# Shaping a nanobody against a bacterial racemase family protein

Target, a bacterial aspartate/glutamate racemase family protein: MLISGLNKKARSITKVGLLGTKFTMEQDFYKKRLLVEHNIETIIPEPDDIDTIHKIIFKELVFGTIKEESKKAYLRIIDKLMIRGAQGVILGCTEIPLLINEENCMVPVFDTTYLHEEQAVKLALK

Starting nanobody: QVQLVESGGGLVQAGGSLKVSCAASGRTSSDFDMAWFRQAPGKEREFVSGIYVDGYELYADSVKGRFTISRDNTKNTVSLQMDSLKPEDTAVYYCAAIDPKIFGIPIAEFYQYWGQGTQVTVSS

Predicted complex (target, then binder):
Amino acid sequence: MLISGLNKKARSITKVGLLGTKFTMEQDFYKKRLLVEHNIETIIPEPDDIDTIHKIIFKELVFGTIKEESKKAYLRIIDKLMIRGAQGVILGCTEIPLLINEENCMVPVFDTTYLHEEQAVKLALK
Amino acid sequence: QVQLVESGGGLVQAGGSLKVSCAASGRTSSDFDMAWFRQAPGKEREFVSGIYVDGYELYADSVKGRFTISRDNTKNTVSLQMDSLKPEDTAVYYCAAIDPKIFGIPIAEFYQYWGQGTQVTVSS
């Protein structure tokens, strides 16, 4: 559903940002899958911003703590990704939707469910 | 509900400097996230620089290190100091304002308040 949702929501999405834990953002397998199979480039935040995203997940979001300062930090990192050409963002961690959602983020937002559903849709189609 | 007027555009030689300013009226500019966009003939309007209500600054990669955005609450203005100008900086520069609750400062489609623009021409 991530690939289907991306194609259906926008005319032609060719670049997305990825937010998640530091491990998720630095792993190549999502990036390689999207690029090779669907011609979608994945970019991640700059190193200091990666650290910020990671820390907020583990020091706040996993405990259910929602801070406006942390929401602002995430949205500003998304702005930086848009400057680099991202047309939407993938939320690669189930805790991030607690902070960033369609109500406070105007750009397309896709969660980790889309990554797993892409695998299932691929198997179902062939 | 806020009116924006740019000034300070003109002709300048490559390598030179220029400052454009955006005067806000009707409401204070400090109520908004503010941005500069530019549009060259035949091209889409592009983000240049922005400043959040708390003073955090953003820059497009093509201008980073050369341009500086600033806000003067006393004069109710936002300015863009442009140094080391290049011919490819030639464009109409637009000031824009967005409600700080609407994130997406680099995205022109989100802005409701725009100035009329000021021409910057950089000769080779």

The site comprises the target's helical residues K72, L75, R76, D79, K80, M82, I83 and R84, plus loop residues N104, M106 and V107. The binder meets it with CDR2, CDR3 and framework residue F47. Numbering is sequential along each chain, not by an antibody scheme.

All structures and outcomes here are computed and would need confirming by experiment. Every swap is made in the binder, starting from the parent, the best design so far.

## 1. G104S

Problem: In CDR3, G104 hydrogen-bonds to target D79 through its backbone. With G104S, would binding get stronger?

Solution: Yes, much stronger by prediction, and this variant becomes the parent. Serine only grazes target D79 and V107, and binder I105 stops resting against D79. The contacts don't explain the gain; perhaps replacing glycine steadies the loop.

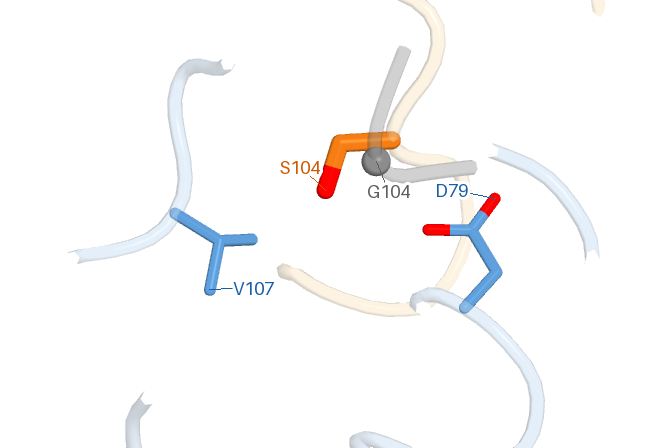
G104S beside target D79 and V107, with the old residue gray, the new orange and the target's residues blue. Only one of the repeated predictions is pictured each time, with dashes for its possible hydrogen bonds; the text goes by what most predictions agree on, which may be fewer bonds.

## 2. Y56E + F103L + S104M

Problem: In CDR2, Y56 touches target R76 and hydrogen-bonds to K80. In CDR3, F103 lies against target K72, L75 and R76, while S104 grazes D79 and V107. Does Y56E + F103L + S104M make the association less stable?

Solution: Yes, far less stable in the model, with no reliable placement. Losing two aromatic rings or crowding position 104 could be responsible.

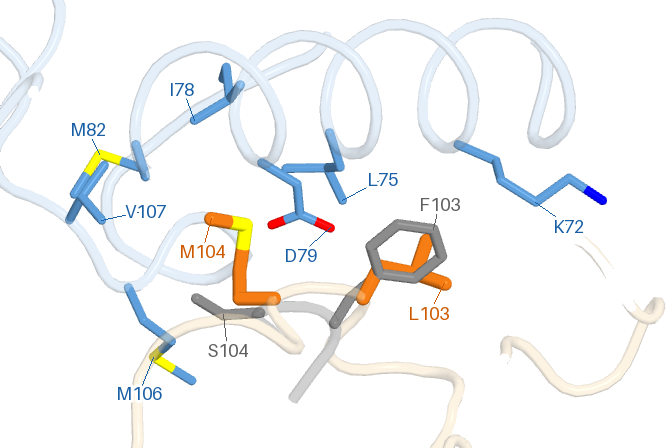
F103L and S104M near target K72, L75, D79 and M82.

## 3. P106M + F110W

Problem: In CDR3, P106 rests against target D79 and I83, and F110 against target M106. Would P106M + F110W bind less well than the parent?

Solution: Yes, predicted binding is far weaker, and the arrangement is uncertain. Proline may shape the loop, or tryptophan may be too large.

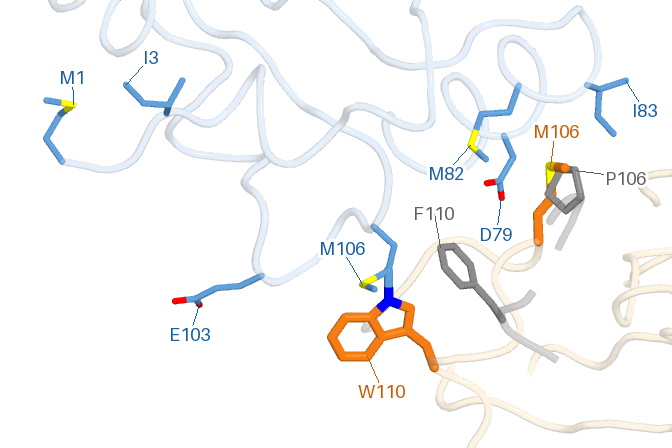
P106M and F110W near target D79, I83 and M106.

## 4. D54Q + P106M + F110L

Problem: In CDR2, D54 forms a salt bridge with target R76. Binder P106 meets target D79 and I83, and F110 meets target M106. How is binding affected by D54Q + P106M + F110L?

Solution: Very negatively, by prediction, with no dependable complex. A charge, a rigid proline and an aromatic ring disappear together, so their effects cannot be separated.

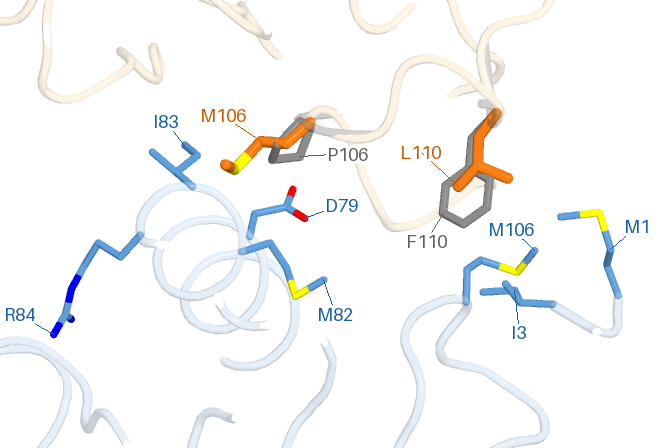
P106M and F110L overlaid on the parent's pose, near target D79, I83 and M106.

## 5. D54Q + F103Q

Problem: Binder D54 pairs with target R76, and F103 covers target K72, L75 and R76. Is D54Q + F103Q expected to keep, gain or lose binding?

Solution: It is expected to lose a great deal, and cannot be placed reliably. Neutral, polar glutamine probably replaces neither the charge nor the hydrophobic ring.

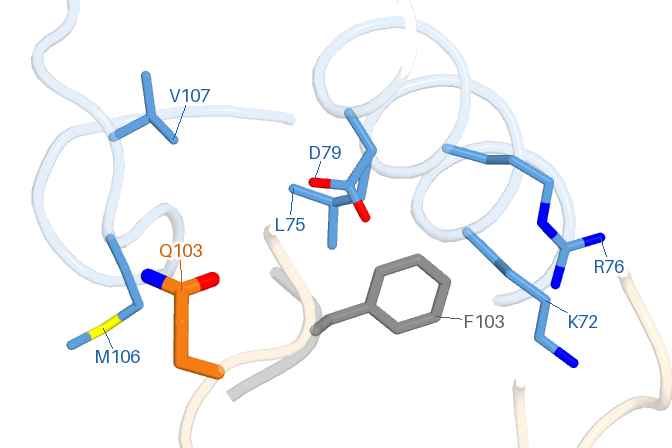
F103Q overlaid on the parent's pose, near target K72, L75 and R76.

## 6. Y56W + P106R + F110V

Problem: Binder Y56 contacts target R76 and K80, P106 contacts target D79 and I83, and F110 contacts target M106. Would Y56W + P106R + F110V strengthen binding?

Solution: No, computed binding weakens sharply, leaving no clear binding mode. Possible causes include losing tyrosine's hydroxyl, placing a charge beside target I83 and shrinking position 110.

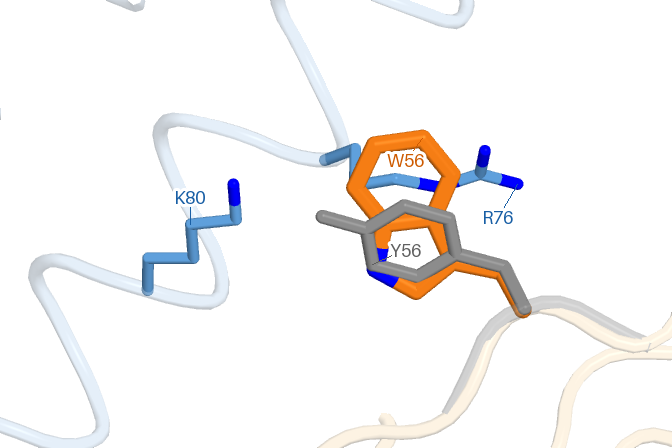
Y56W overlaid on the parent's pose, near target R76 and K80.

## 7. I107L

Problem: In CDR3, I107 sits against target M82. Does I107L destabilize the association?

Solution: No, predicted stability is about the same, and the parent stays. Leucine still meets target M82, suggesting that either hydrophobic isomer fits. Binder S104 gains contact with target M106, while I105 loses its backbone hydrogen bond to target D79.

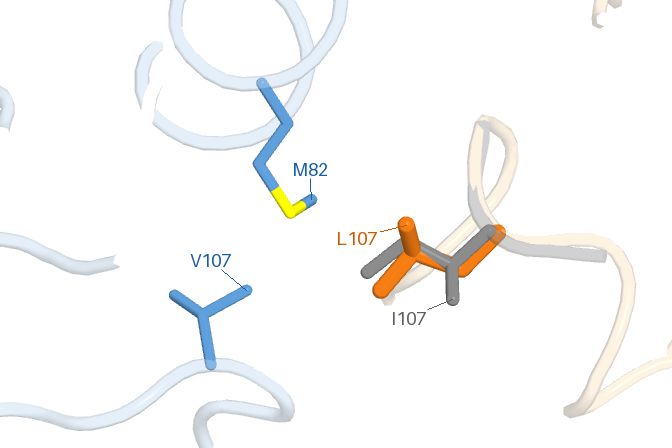
I107L beside target M82 and V107.

## 8. L58F + I107Y

Problem: In CDR2, L58 touches target K80 and I83, while binder I107 touches target M82. Would L58F + I107Y bind less well than the parent?

Solution: Yes, far less well in the model, which finds no convincing fit. One or both rings may be too bulky for these aliphatic positions.

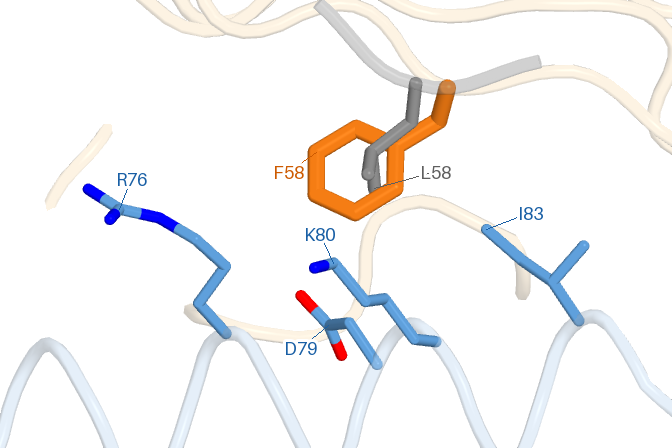
L58F near target D79, K80 and I83.

## 9. F110V

Problem: Binder F110 leans on target M106. How is binding affected by F110V?

Solution: The predicted effect is strongly negative, although valine still touches target M106 and binder S104 now does too. A broad ring probably covers methionine better than a short, branched side chain.

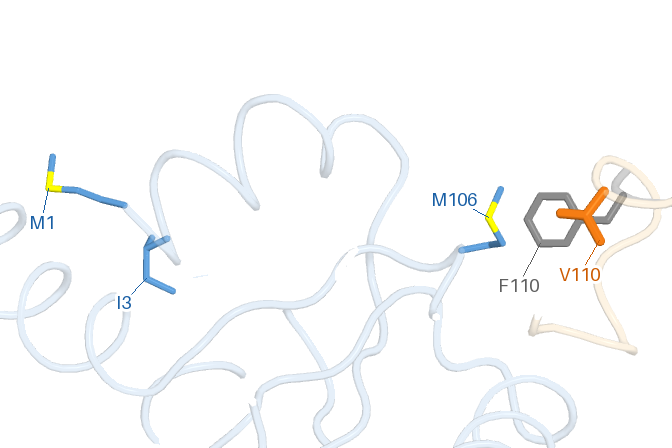
F110V near target M1, I3 and M106.

## 10. Y59W + I105L + I107L

Problem: In CDR2, Y59 grazes target I83. In CDR3, the I105 backbone hydrogen-bonds to target D79, and I107 meets target M82. Should Y59W + I105L + I107L keep, gain or lose binding?

Solution: It is predicted to gain, and becomes the parent. Positions 59 and 105 keep their contacts, L107 only brushes target M82 and V107, and S104 reaches target M106. I107L alone is neutral, hinting that the other swaps matter, but the contacts give no clear explanation.

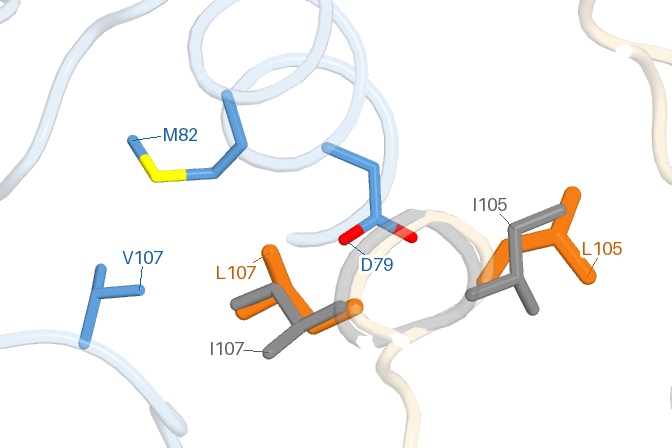
I107L and I105L near target D79, M82 and V107.

## 11. E57P

Problem: In CDR2, E57 makes no lasting target contact. If the binder carried E57P, would binding get stronger?

Solution: No, modelled binding stays about the same, and the swap is dropped. Proline makes no lasting contact either, which may explain the tolerance.

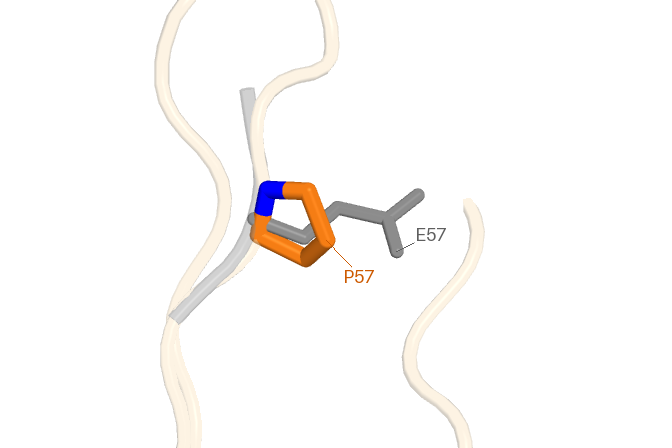
E57P, with no target residue close enough to draw.

## 12. L58Y + F103E + P106L

Problem: Binder L58 meets target K80 and I83; F103 meets target K72, L75 and R76; P106 meets target D79 and I83. Does L58Y + F103E + P106L make the association less stable?

Solution: Yes, much less stable by prediction, with no trustworthy placement. Despite nearby positive charges, position 103 may need a ring more than an acid, though the other swaps could also be responsible.

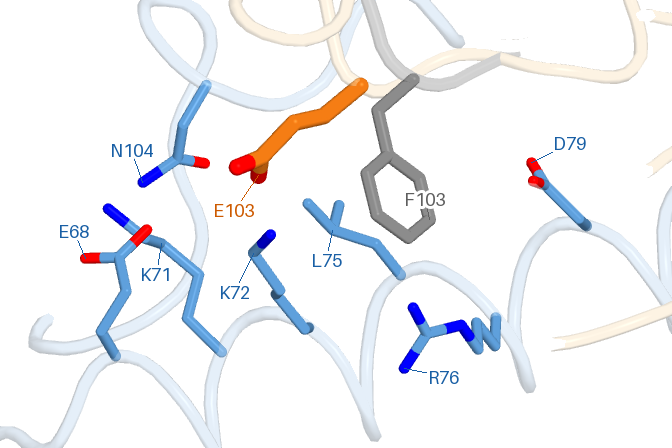
F103E near target K72, L75 and R76.

## 13. F32Y + F103Y

Problem: In CDR1, F32 has no persistent target contact, while binder F103 spans target K72, L75 and R76. Would F32Y + F103Y bind less well than the parent?

Solution: Yes, it is predicted to bind less well. Y103 keeps target K72 and L75 but loses R76, and Y32 gains no contact. The lost contact may matter, or Y32 may disturb the loops indirectly.

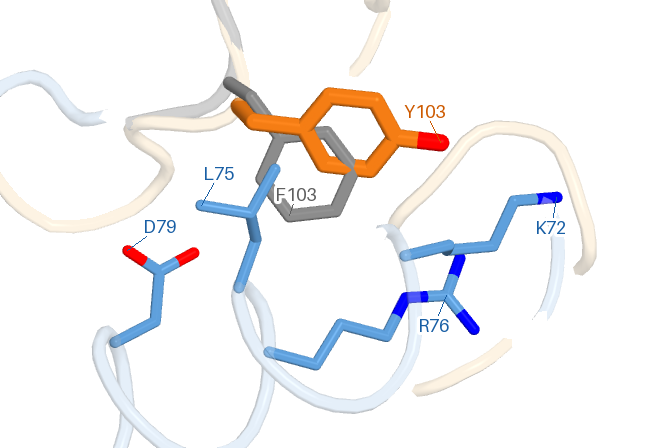
F103Y near target K72, L75, R76 and D79.

## 14. D54E + F103Y

Problem: Binder D54 pairs with target R76, which F103 touches along with K72 and L75. Is D54E + F103Y expected to keep, gain or lose binding?

Solution: It is expected to gain, and becomes the parent. E54 forms a salt bridge with target K72, while Y103 keeps the ring's contacts and hydrogen-bonds to R76. Target D79 gains contact with L58 and a hydrogen bond from S104. Binder L107 reaches target M106, though Y56 lets go of target K80.

Since F103Y also appears in the losing variant 13, context seems important: the longer glutamate may reach K72 and free R76 for tyrosine's hydroxyl.

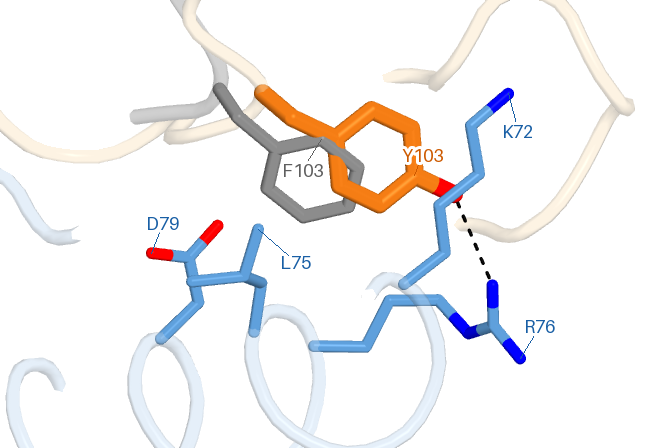
F103Y beside target K72, L75, R76 and D79.

## 15. E54W + L58Q + I102K

Problem: Binder E54 pairs with target K72, and L58 touches target D79, K80 and I83. In CDR3, I102 meets target M106. Would E54W + L58Q + I102K strengthen binding?

Solution: No, predicted binding is far weaker, with no settled arrangement. Removing the acid while making two hydrophobic positions polar probably costs too much.

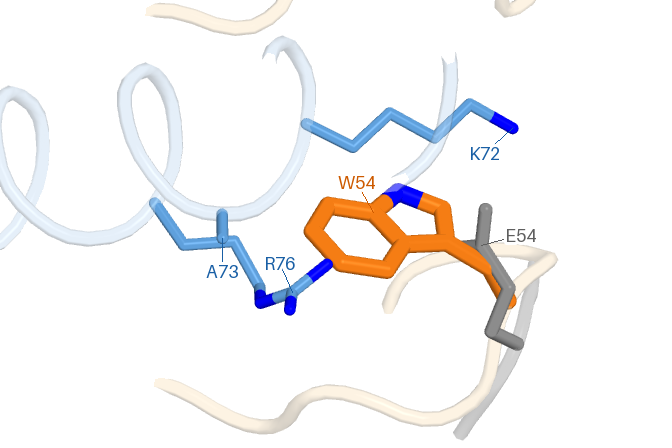
E54W overlaid on the parent's pose, near target K72, A73 and R76.

## 16. E54V + W59L + Y103K

Problem: Binder E54 pairs with target K72, W59 grazes target I83, and Y103 covers target K72, L75 and R76, hydrogen-bonding to the last. Does E54V + W59L + Y103K destabilize the association?

Solution: Yes, severely in the model, and the placement is unreliable. Losing an acid and adding lysine beside this positive patch plausibly causes repulsion.

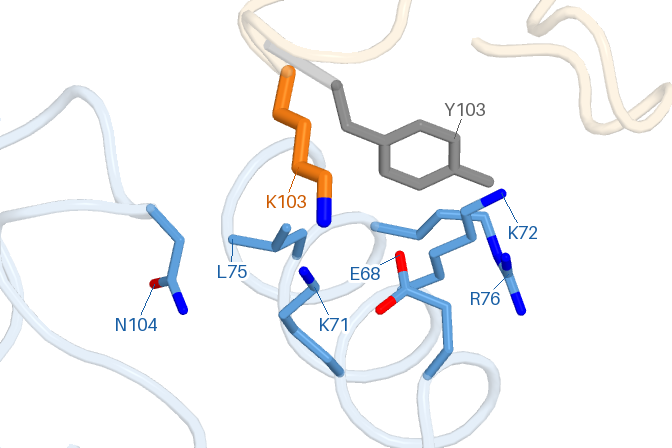
Y103K overlaid on the parent's pose, near target K72, L75 and R76.

## 17. S104N

Problem: Binder S104 hydrogen-bonds to target D79 and touches target M106. Would S104N bind less well than the parent?

Solution: Yes, less well by prediction. Asparagine still bonds to target D79, touches M82 and hydrogen-bonds to the M106 backbone. Binder E54 adds a salt bridge to target R76, and Y103 reaches target N104. However, Y103 loses its hold on R76, and I102 loses target M106. The larger side chain may displace its neighbors.

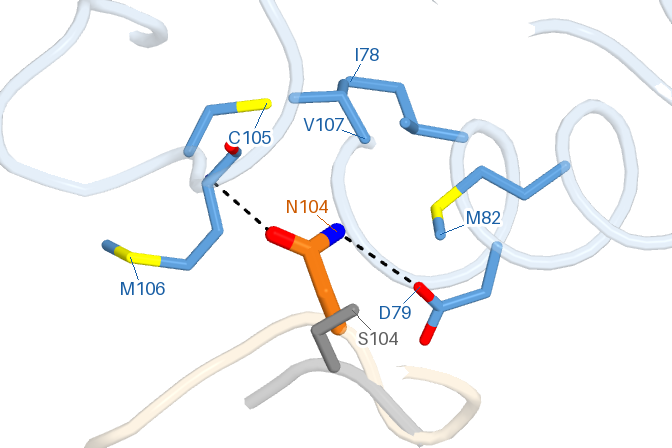
S104N near target D79, M82 and M106.

## What this target wants

The best design is variant 14, carrying D54E + Y59W + F103Y + G104S + I105L + I107L. It is predicted to bind far better than the start, with a confidently modelled interface.

Final sequence: QVQLVESGGGLVQAGGSLKVSCAASGRTSSDFDMAWFRQAPGKEREFVSGIYVEGYELWADSVKGRFTISRDNTKNTVSLQMDSLKPEDTAVYYCAAIDPKIYSLPLAEFYQYWGQGTQVTVSS

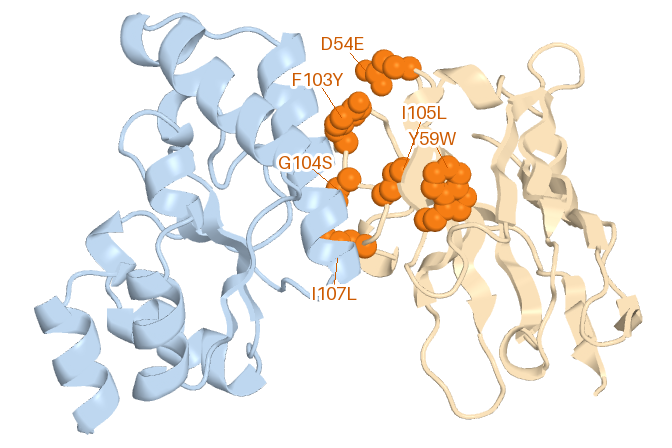
The final complex, with the target pale blue, the binder pale orange and side chains changed from the start as orange spheres.

The predictions favor hydrogen bonds to target D79 from binder Y52, S104 and the L105 backbone. At position 104, small, polar serine beats both glycine and asparagine. Around target K72, L75 and R76, they favor an acid at 54 with an aromatic ring at 103, best as glutamate with tyrosine, while binder Y52 and Y56 lie against R76.

Target M82, I83 and M106 suit hydrophobic partners, supplied by binder F47, L58, I102, P106, L107 and F110. The predictions argue against shrinking F110 to valine. With less certainty, because those swaps come in groups, they also disfavor removing the acid at 54 or the ring at 103, replacing P106, or making L58 aromatic or polar.